# Reshaping a minibinder against an archaeal YgjP-like protein

Our target was a YgjP-like metallopeptidase domain-containing protein from Archaea. The site brought together a loop rich in aromatic residues and lysines, a short strand, several helices and a second, basic loop.

Here is the target: MTPDEVHELVSRWAKELGVYPKRVRFQKMKYKWASASSKGTLTFSVDILELPYEVVEYIVVHELIHIKVGSPRHNRLFRALLSSYIPDWQALQRELMSYSSPGGIQE

And here is the starting binder, 77 residues long: EEEEEDEDEEDRARRRRERRALRRFRRFARRLERRFGRPFSLRQLTRRFQRRFGPDLADPLAAALLFLDPDDEEEED

Modelled complex:
Amino acid sequence: MTPDEVHELVSRWAKELGVYPKRVRFQKMKYKWASASSKGTLTFSVDILELPYEVVEYIVVHELIHIKVGSPRHNRLFRALLSSYIPDWQALQRELMSYSSPGGIQE
Amino acid sequence: EEEEEDEDEEDRARRRRERRALRRFRRFARRLERRFGRPFSLRQLTRRFQRRFGPDLADPLAAALLFLDPDDEEEED
Repeated sequence: MTPDEVHELVSRWAKELGVYPKRVRFQKMKYKWASASSKGTLTFSVDILELPYEVVEYIVVHELIHIKVGSPRHNRLFRALLSSYIPDWQALQRELMSYSSPGGIQE
Repeated sequence: EEEEEDEDEEDRARRRRERRALRRFRRFARRLERRFGRPFSLRQLTRRFQRRFGPDLADPLAAALLFLDPDDEEEED
């Protein structure tokens, strides 16, 4: 994936969810795939660019729903919205945790 | 009447599991990197963590790694 493709995913899903992120940026993050701020900044790890498109799409939607709900918690409302927009999100989350890069040397 | 309190308790328990999983993950990652004398990528760490501890810890960790800390909101404009 490229950063431009991630920006397109954010733009498309932000419109679908009715949220308006202020900024999208990429950083190397040790213990995070992504984060969202109350000011509407989405920060993605550069490490997501090696992931499959559908997994990255899940990450994007996940962060946008945090902005929509206005909470860092994965409460019932969050989970209901996530399931409504990405019904197979649990399989994608599992894939995120075990993904092995096709070009990886060591895992 | 009691349903709202049960949802709040379930939500608090879920967040406690997420925090616990994240603490164990960070400890696991530090020990692994010390043992091998090199850094590991987040993908390498999560894959090894899931294999070591299974879905009961890996599932709440996955949630914790996606939106973790409101303090990140304090970034400068």

Nothing was tested at the bench: all structures and all effects on binding were computed. Each variant was built on the best design so far, initially the starting binder.

## L42->F

Let's begin on the binder's second helix, where L42 lay against the target's K32 and W33. In the prediction, the L42->F variant looked like a far worse binder than the starting design. It could not be placed reliably on the target; perhaps a rigid ring did not fit where leucine had.

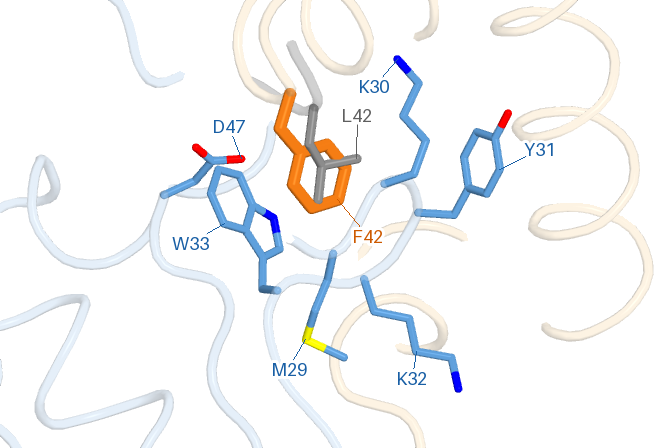
L42->F, with the old side chain in gray, the new one in orange and target residues, including Y31, K32 and W33, in blue. These views use one predicted model apiece and draw its polar contacts as dashes; some don't hold up in repeat predictions, and the text doesn't count them.

## F25->I/E75->R

The binder's F25, in the first helix, touched target Y31, while E75, near its end, formed a salt bridge with target R25. With F25->I/E75->R in place, the binder was predicted to underperform the starting design badly. No dependable complex emerged. Losing an aromatic contact or pairing two positive charges could each have been responsible.

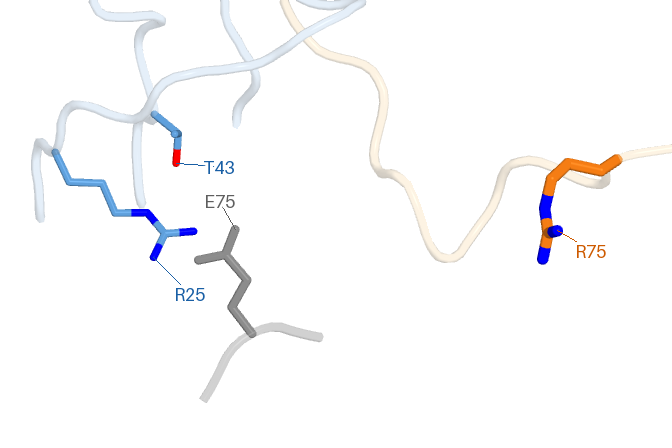
E75->R near target R25 and T43, with the variant laid onto the earlier design's pose.

## D11->N/E33->I

On the binder's first helix, D11 made a salt bridge with target R73, and E33 grazed target K30. For the binder carrying D11->N/E33->I, computed association was disfavored relative to the starting design. Its placement was uncertain, but both changes removed negative charge near basic target residues, which may have mattered.

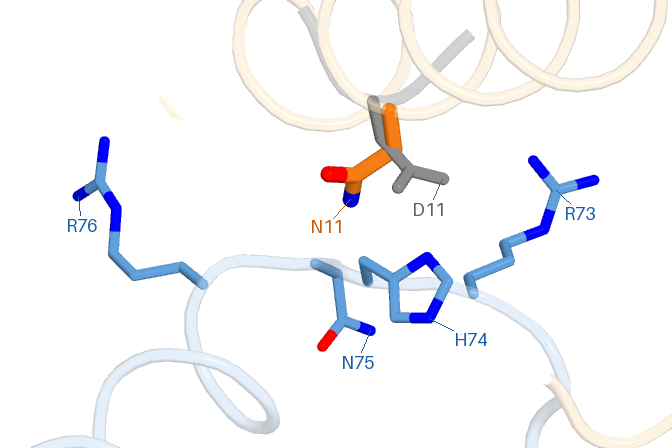
D11->N beside target R73, H74, N75 and R76.

## R47->K/Q50->N

On the binder's second helix, R47 shared a backbone hydrogen bond with target M97, and Q50 brushed target R94, M97 and S98. Modelling R47->K/Q50->N suggested poorer binding. Both changes were conservative, and without a trustworthy structure the contacts offered no explanation.

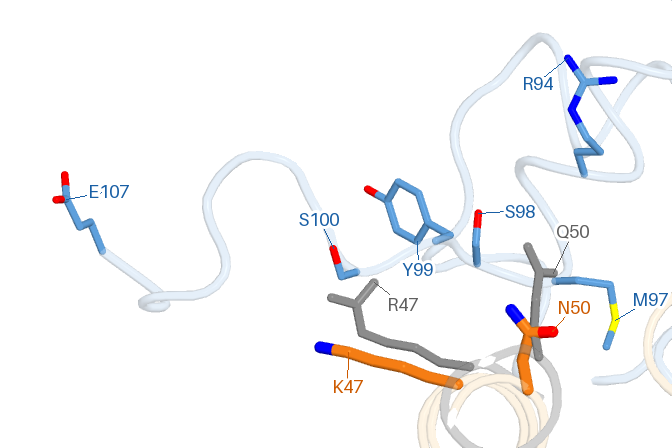
R47->K/Q50->N near target R94, M97, S98 and Y99.

## E18->R/R48->L

The binder's E18, in the first helix, hydrogen-bonded to target H74; its R48 had no steady partner on the target. If the binder took on E18->R/R48->L, its engagement was expected to be severely impaired. The binding geometry was unresolved. Arginine cannot accept a hydrogen bond as glutamate does, a plausible cause, though the second change may have contributed.

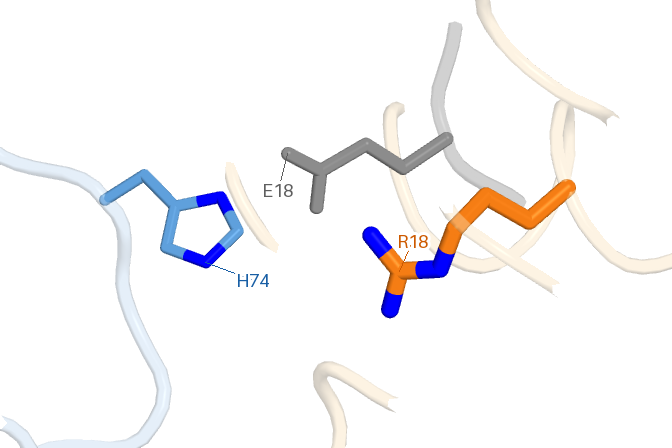
E18->R beside target H74.

## A63->V

In the binder's third helix, A63 rested against target H74. The A63->V variant looked like a worse binder than the starting design in the model. Valine still touched H74, but hydrogen bonds from binder R14 and R47 to the backbones of target H74 and M97 disappeared. The extra bulk may have nudged the binder out of position.

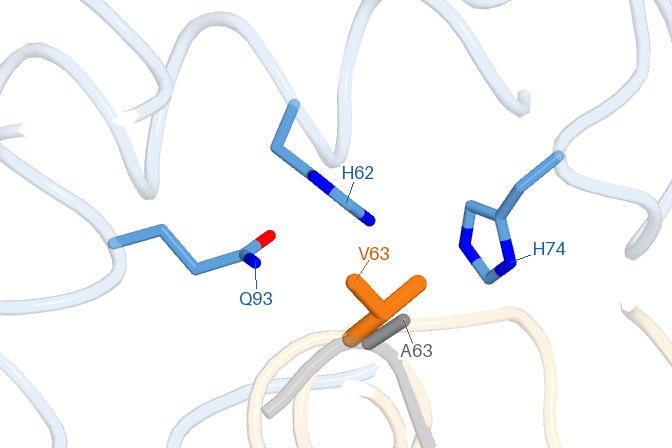
A63->V among target H62, H74 and Q93.

## R26->H/A29->V

The binder's R26 and A29, both in the first helix, leaned on target Y31. With R26->H/A29->V in place, the binder appeared to roughly match the starting design in predicted binding, and the pair was not kept. Both new residues still met Y31, and valine also reached target K30. Elsewhere, binder L42 gained a hydrogen bond to target D47 while binder R14 lost its bond to target H74, so gains and losses may have cancelled.

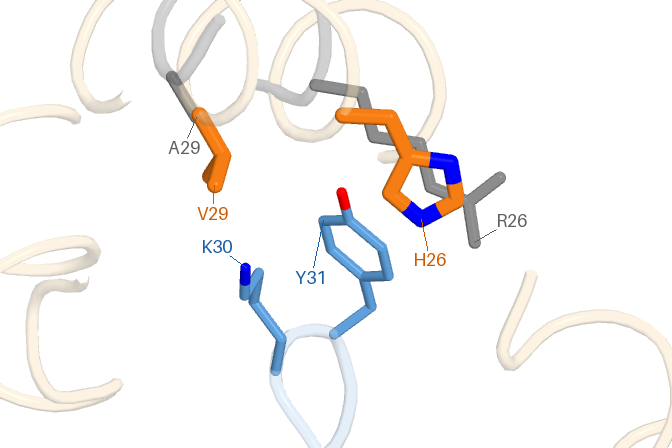
R26->H/A29->V beside target K30 and Y31.

## A62->V

Back on the third helix, binder A62 sat against target Q93 and M97. For the binder carrying A62->V, modelled association was strongly disfavored relative to the starting design. No convincing arrangement was found, possibly because a branched side chain needed more room than this spot offered.

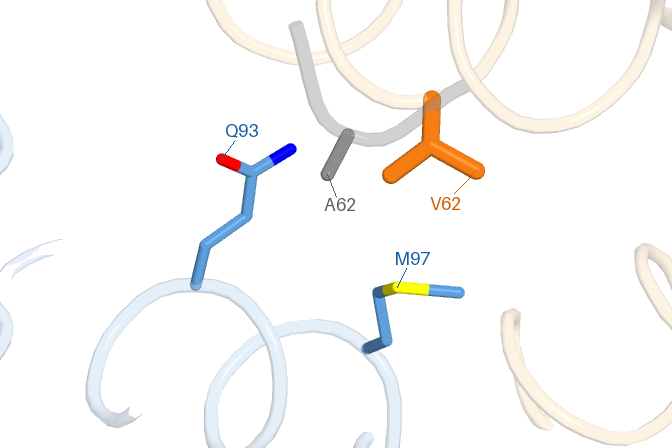
A62->V beside target Q93 and M97.

## R15->Q/F67->M

The binder's R15, in the first helix, lay against target R73, and its loop residue F67 touched target S35. Modelling R15->Q/F67->M suggested better binding, and this became the best design so far.

Q15 kept the R73 contact, while M67 made a backbone hydrogen bond to target K32 and settled against target P72 and H74. Some contacts went, including binder D11's salt bridge with R73 and binder L65's contact with target Y31. Relief of charge repulsion or a more flexible side chain in the loop could explain the gain; we cannot separate the two.

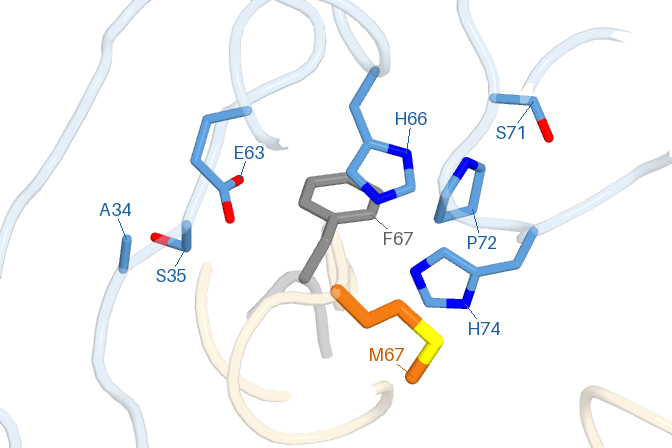
F67->M among target residues including S35, H66, P72 and H74.

## Q50->I/L66->N

Binder Q50 only skimmed target M97, whereas L66, in the third helix, nestled against target Y58, I59, H62 and L96. On taking on Q50->I/L66->N, the binder was expected to engage far less well than the best design so far. It had no reliable placement. Putting a polar amide into a largely hydrophobic pocket seemed the likelier cause.

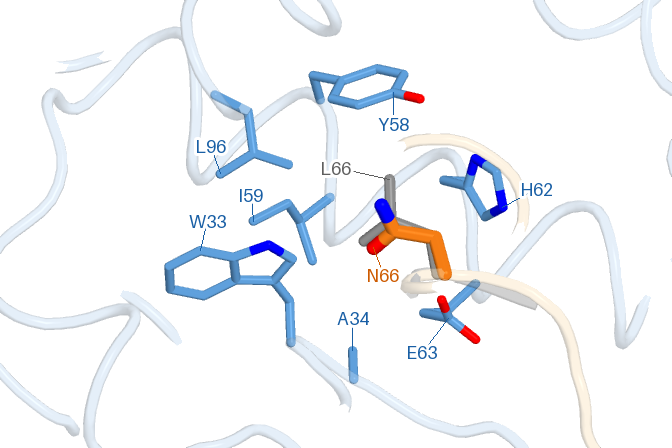
L66->N among target residues including Y58, I59, H62 and L96.

## A29->L/A58->E

Binder A29 touched target Y31, and A58, in the third helix, lay just within reach of target M97. The A29->L/A58->E variant looked, by prediction, like a much worse binder than the best design so far. Its contacts could not be established, though either larger side chain might have crowded the interface.

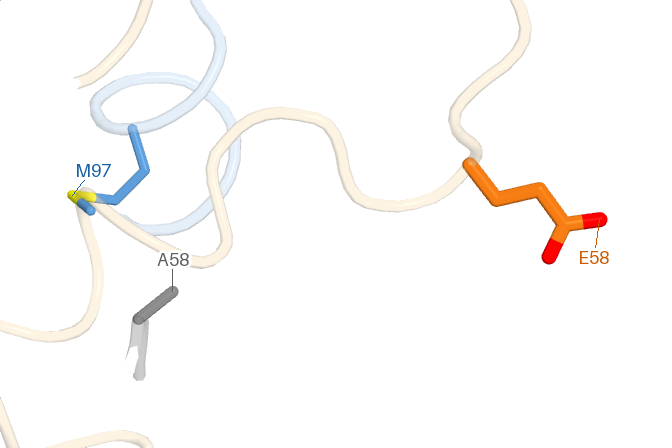
A58->E near target M97, with the variant superimposed on the earlier design's pose.

## R30->Q

The binder's R30, on the first helix, made only glancing contact with target Y31. With R30->Q in place, the binder was predicted to roughly match the best design so far, and the change was dropped. Glutamine touched Y31 just as lightly, and binder L65 regained its contact there. Position 30 probably contributed little.

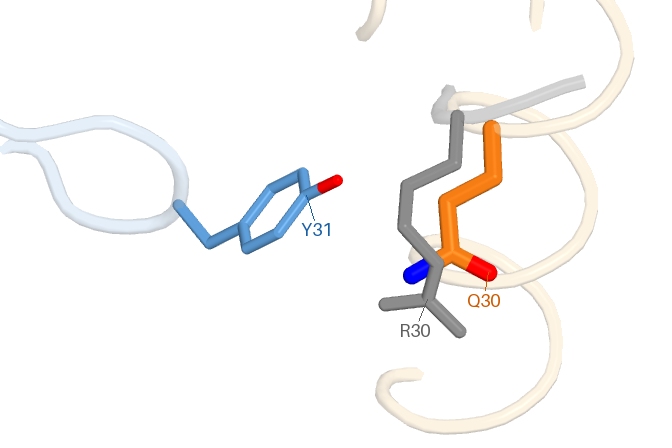
R30->Q beside target Y31.

## A29->F

Here binder A29, against target Y31, was changed alone. For the binder carrying A29->F, predicted association was heavily disfavored relative to the best design so far. No clear binding mode emerged. Valine had been tolerated in one pair and leucine had appeared in a poor one, so this position probably had a size limit.

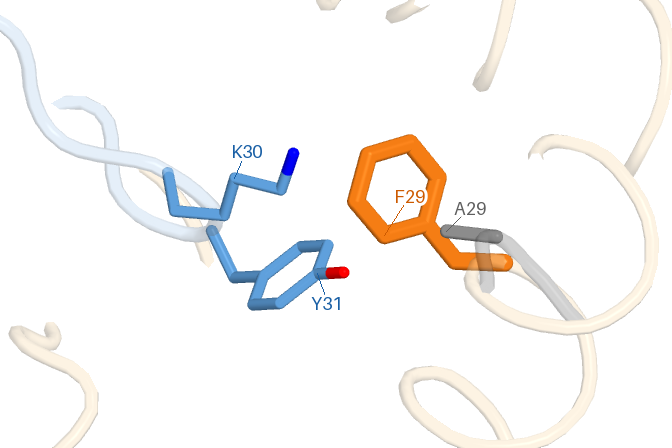
A29->F near target K30 and Y31, with the variant laid onto the earlier design's pose.

## L68->G

In the loop after the binder's third helix, L68 contacted target A36, S37, H66 and P72. Modelling L68->G suggested better binding, and the change was carried forward. Glycine gave up the side-chain contacts but formed a backbone-to-backbone hydrogen bond with A36, while binder L65 again met target Y31. Its small size and flexibility may have let the loop approach the target's strand.

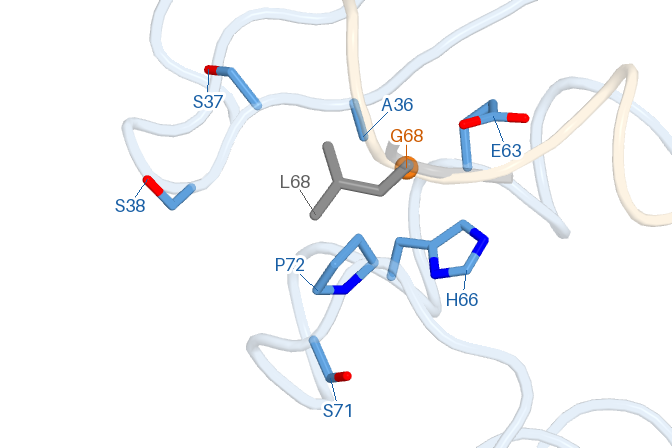
L68->G among target residues including A36, S37, H66 and P72.

## D11->S/A62->H

By now binder D11 touched target N75 and formed a salt bridge with target R79; binder A62 still met target Q93 and M97. If the binder took on D11->S/A62->H, its engagement was expected to be greatly impaired.

Histidine kept both contacts and added hydrogen bonds to target Y58 and Q93, while serine lost the salt bridge. So new hydrogen bonds were no guarantee of progress. The lost charge may have outweighed them, or histidine may have been too bulky, as valine had seemed to be.

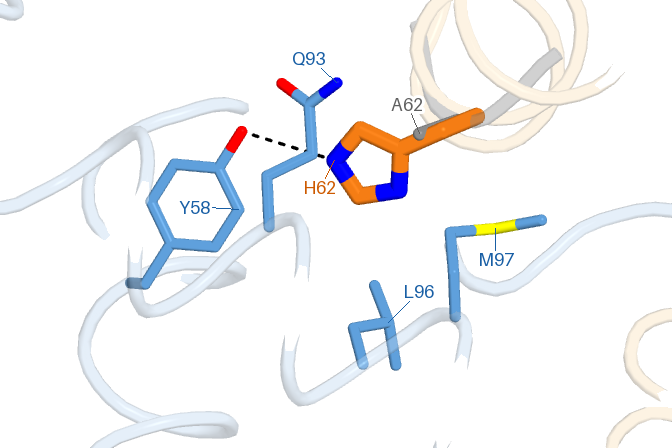
A62->H among target Y58, Q93, L96 and M97.

## A58->V

Binder A58, you'll recall, scarcely touched target M97. In the model, the A58->V variant looked like a far worse binder than the best design so far. Its position on the target was uncertain, and so slight a contact hardly explained the loss. Valine suits helices less well than alanine and may have disturbed the binder itself.

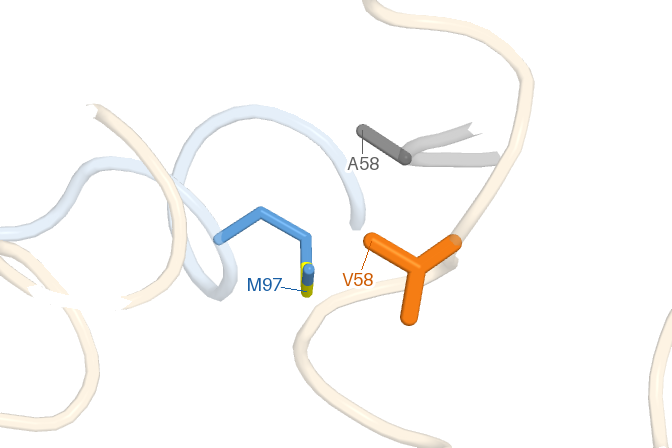
A58->V near target M97, with the variant overlaid on the earlier design's pose.

## L65->Q/M67->Q

Binder L65, late in the third helix, lay against target Y31, K32 and W33 and paired its backbone with W33 and A34. Binder M67 touched target H74 and made a backbone hydrogen bond to K32. With L65->Q/M67->Q in place, the binder was predicted to outbind the best design so far, and both changes were kept.

Q65 preserved the backbone pairing and added hydrogen bonds to W33 and the backbone of Y31. Q67 retained methionine's contacts and also reached target P72. Elsewhere, binder L42 gained contacts with target Y31 and D47. Glutamine may have suited this loop by satisfying polar groups that leucine could not, although neither change was tried alone.

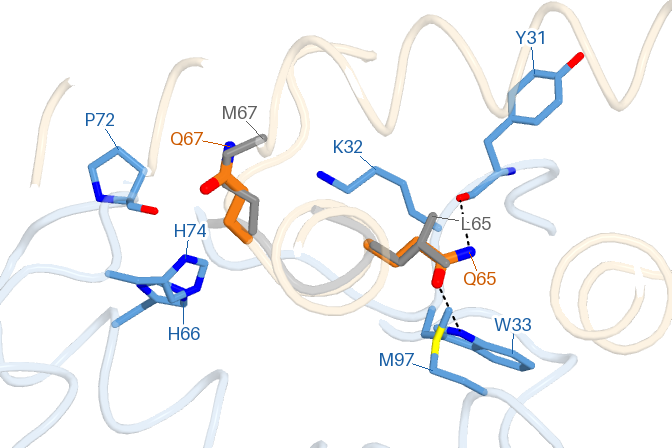
L65->Q/M67->Q among target residues including Y31, K32, W33, P72 and H74.

## Q65->Y/L66->Y

Binder Q65 held that hydrogen-bond network around target W33, and binder L66 sat against target Y58, I59 and H62. For the binder carrying Q65->Y/L66->Y, computed association was strongly disfavored relative to the best design so far. No credible complex was obtained. Two large rings may have overfilled the site, at the cost of glutamine's hydrogen bonds.

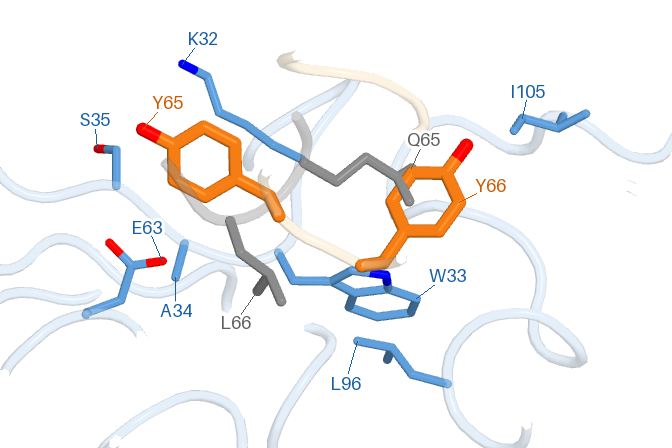
Q65->Y/L66->Y among target residues including K32, W33, A34 and L96.

## The final design: R15->Q/L65->Q/F67->Q/L68->G

The best design overall came from the L65->Q/M67->Q variant. It was predicted to bind far better than the starting design, and its interface was modelled with confidence.

Here is its sequence: EEEEEDEDEEDRARQRRERRALRRFRRFARRLERRFGRPFSLRQLTRRFQRRFGPDLADPLAAAQLQGDPDDEEEED

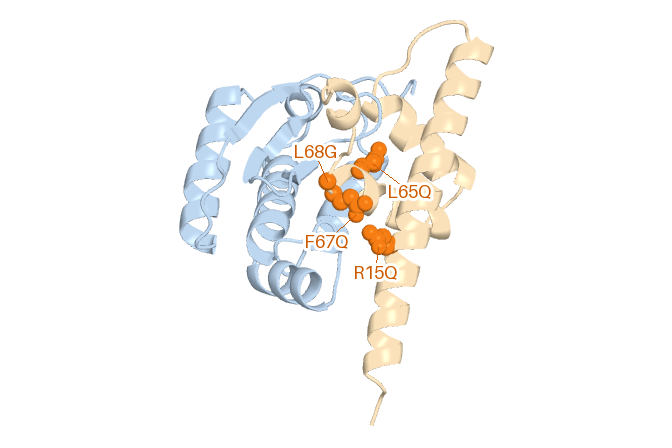
The whole final complex, with the target in pale blue, the binder in pale orange and side chains that differ from the start as orange spheres.

## What this target wants from a binder

At the center, the predictions favored a mix of polar and hydrophobic contacts. That meant glutamine at binder position 65, hydrogen-bonding to target Y31 and W33, and leucine at 66, against target Y58, I59 and H62. In the following loop they favored a flexible side chain at 67 and glycine at 68, the only gain traced to a single change.

Around that center, the favored design kept binder F25 and L42 against the target's aromatic loop. Binder E7, D11 and E33 paired with target R76, R79 and K30, binder E18 hydrogen-bonded to target H74, and neutral Q15 faced target R73. Much of this evidence came from paired changes, and E7 was never varied.

Finally, the predictions favored leaving the binder's alanines at 58, 62 and 63 small, and going no larger than valine at 29. They argued against phenylalanine at 42 and, less directly, against tyrosines at 65 and 66, asparagine at 66, and removing acidic residues that faced the target's basic ones.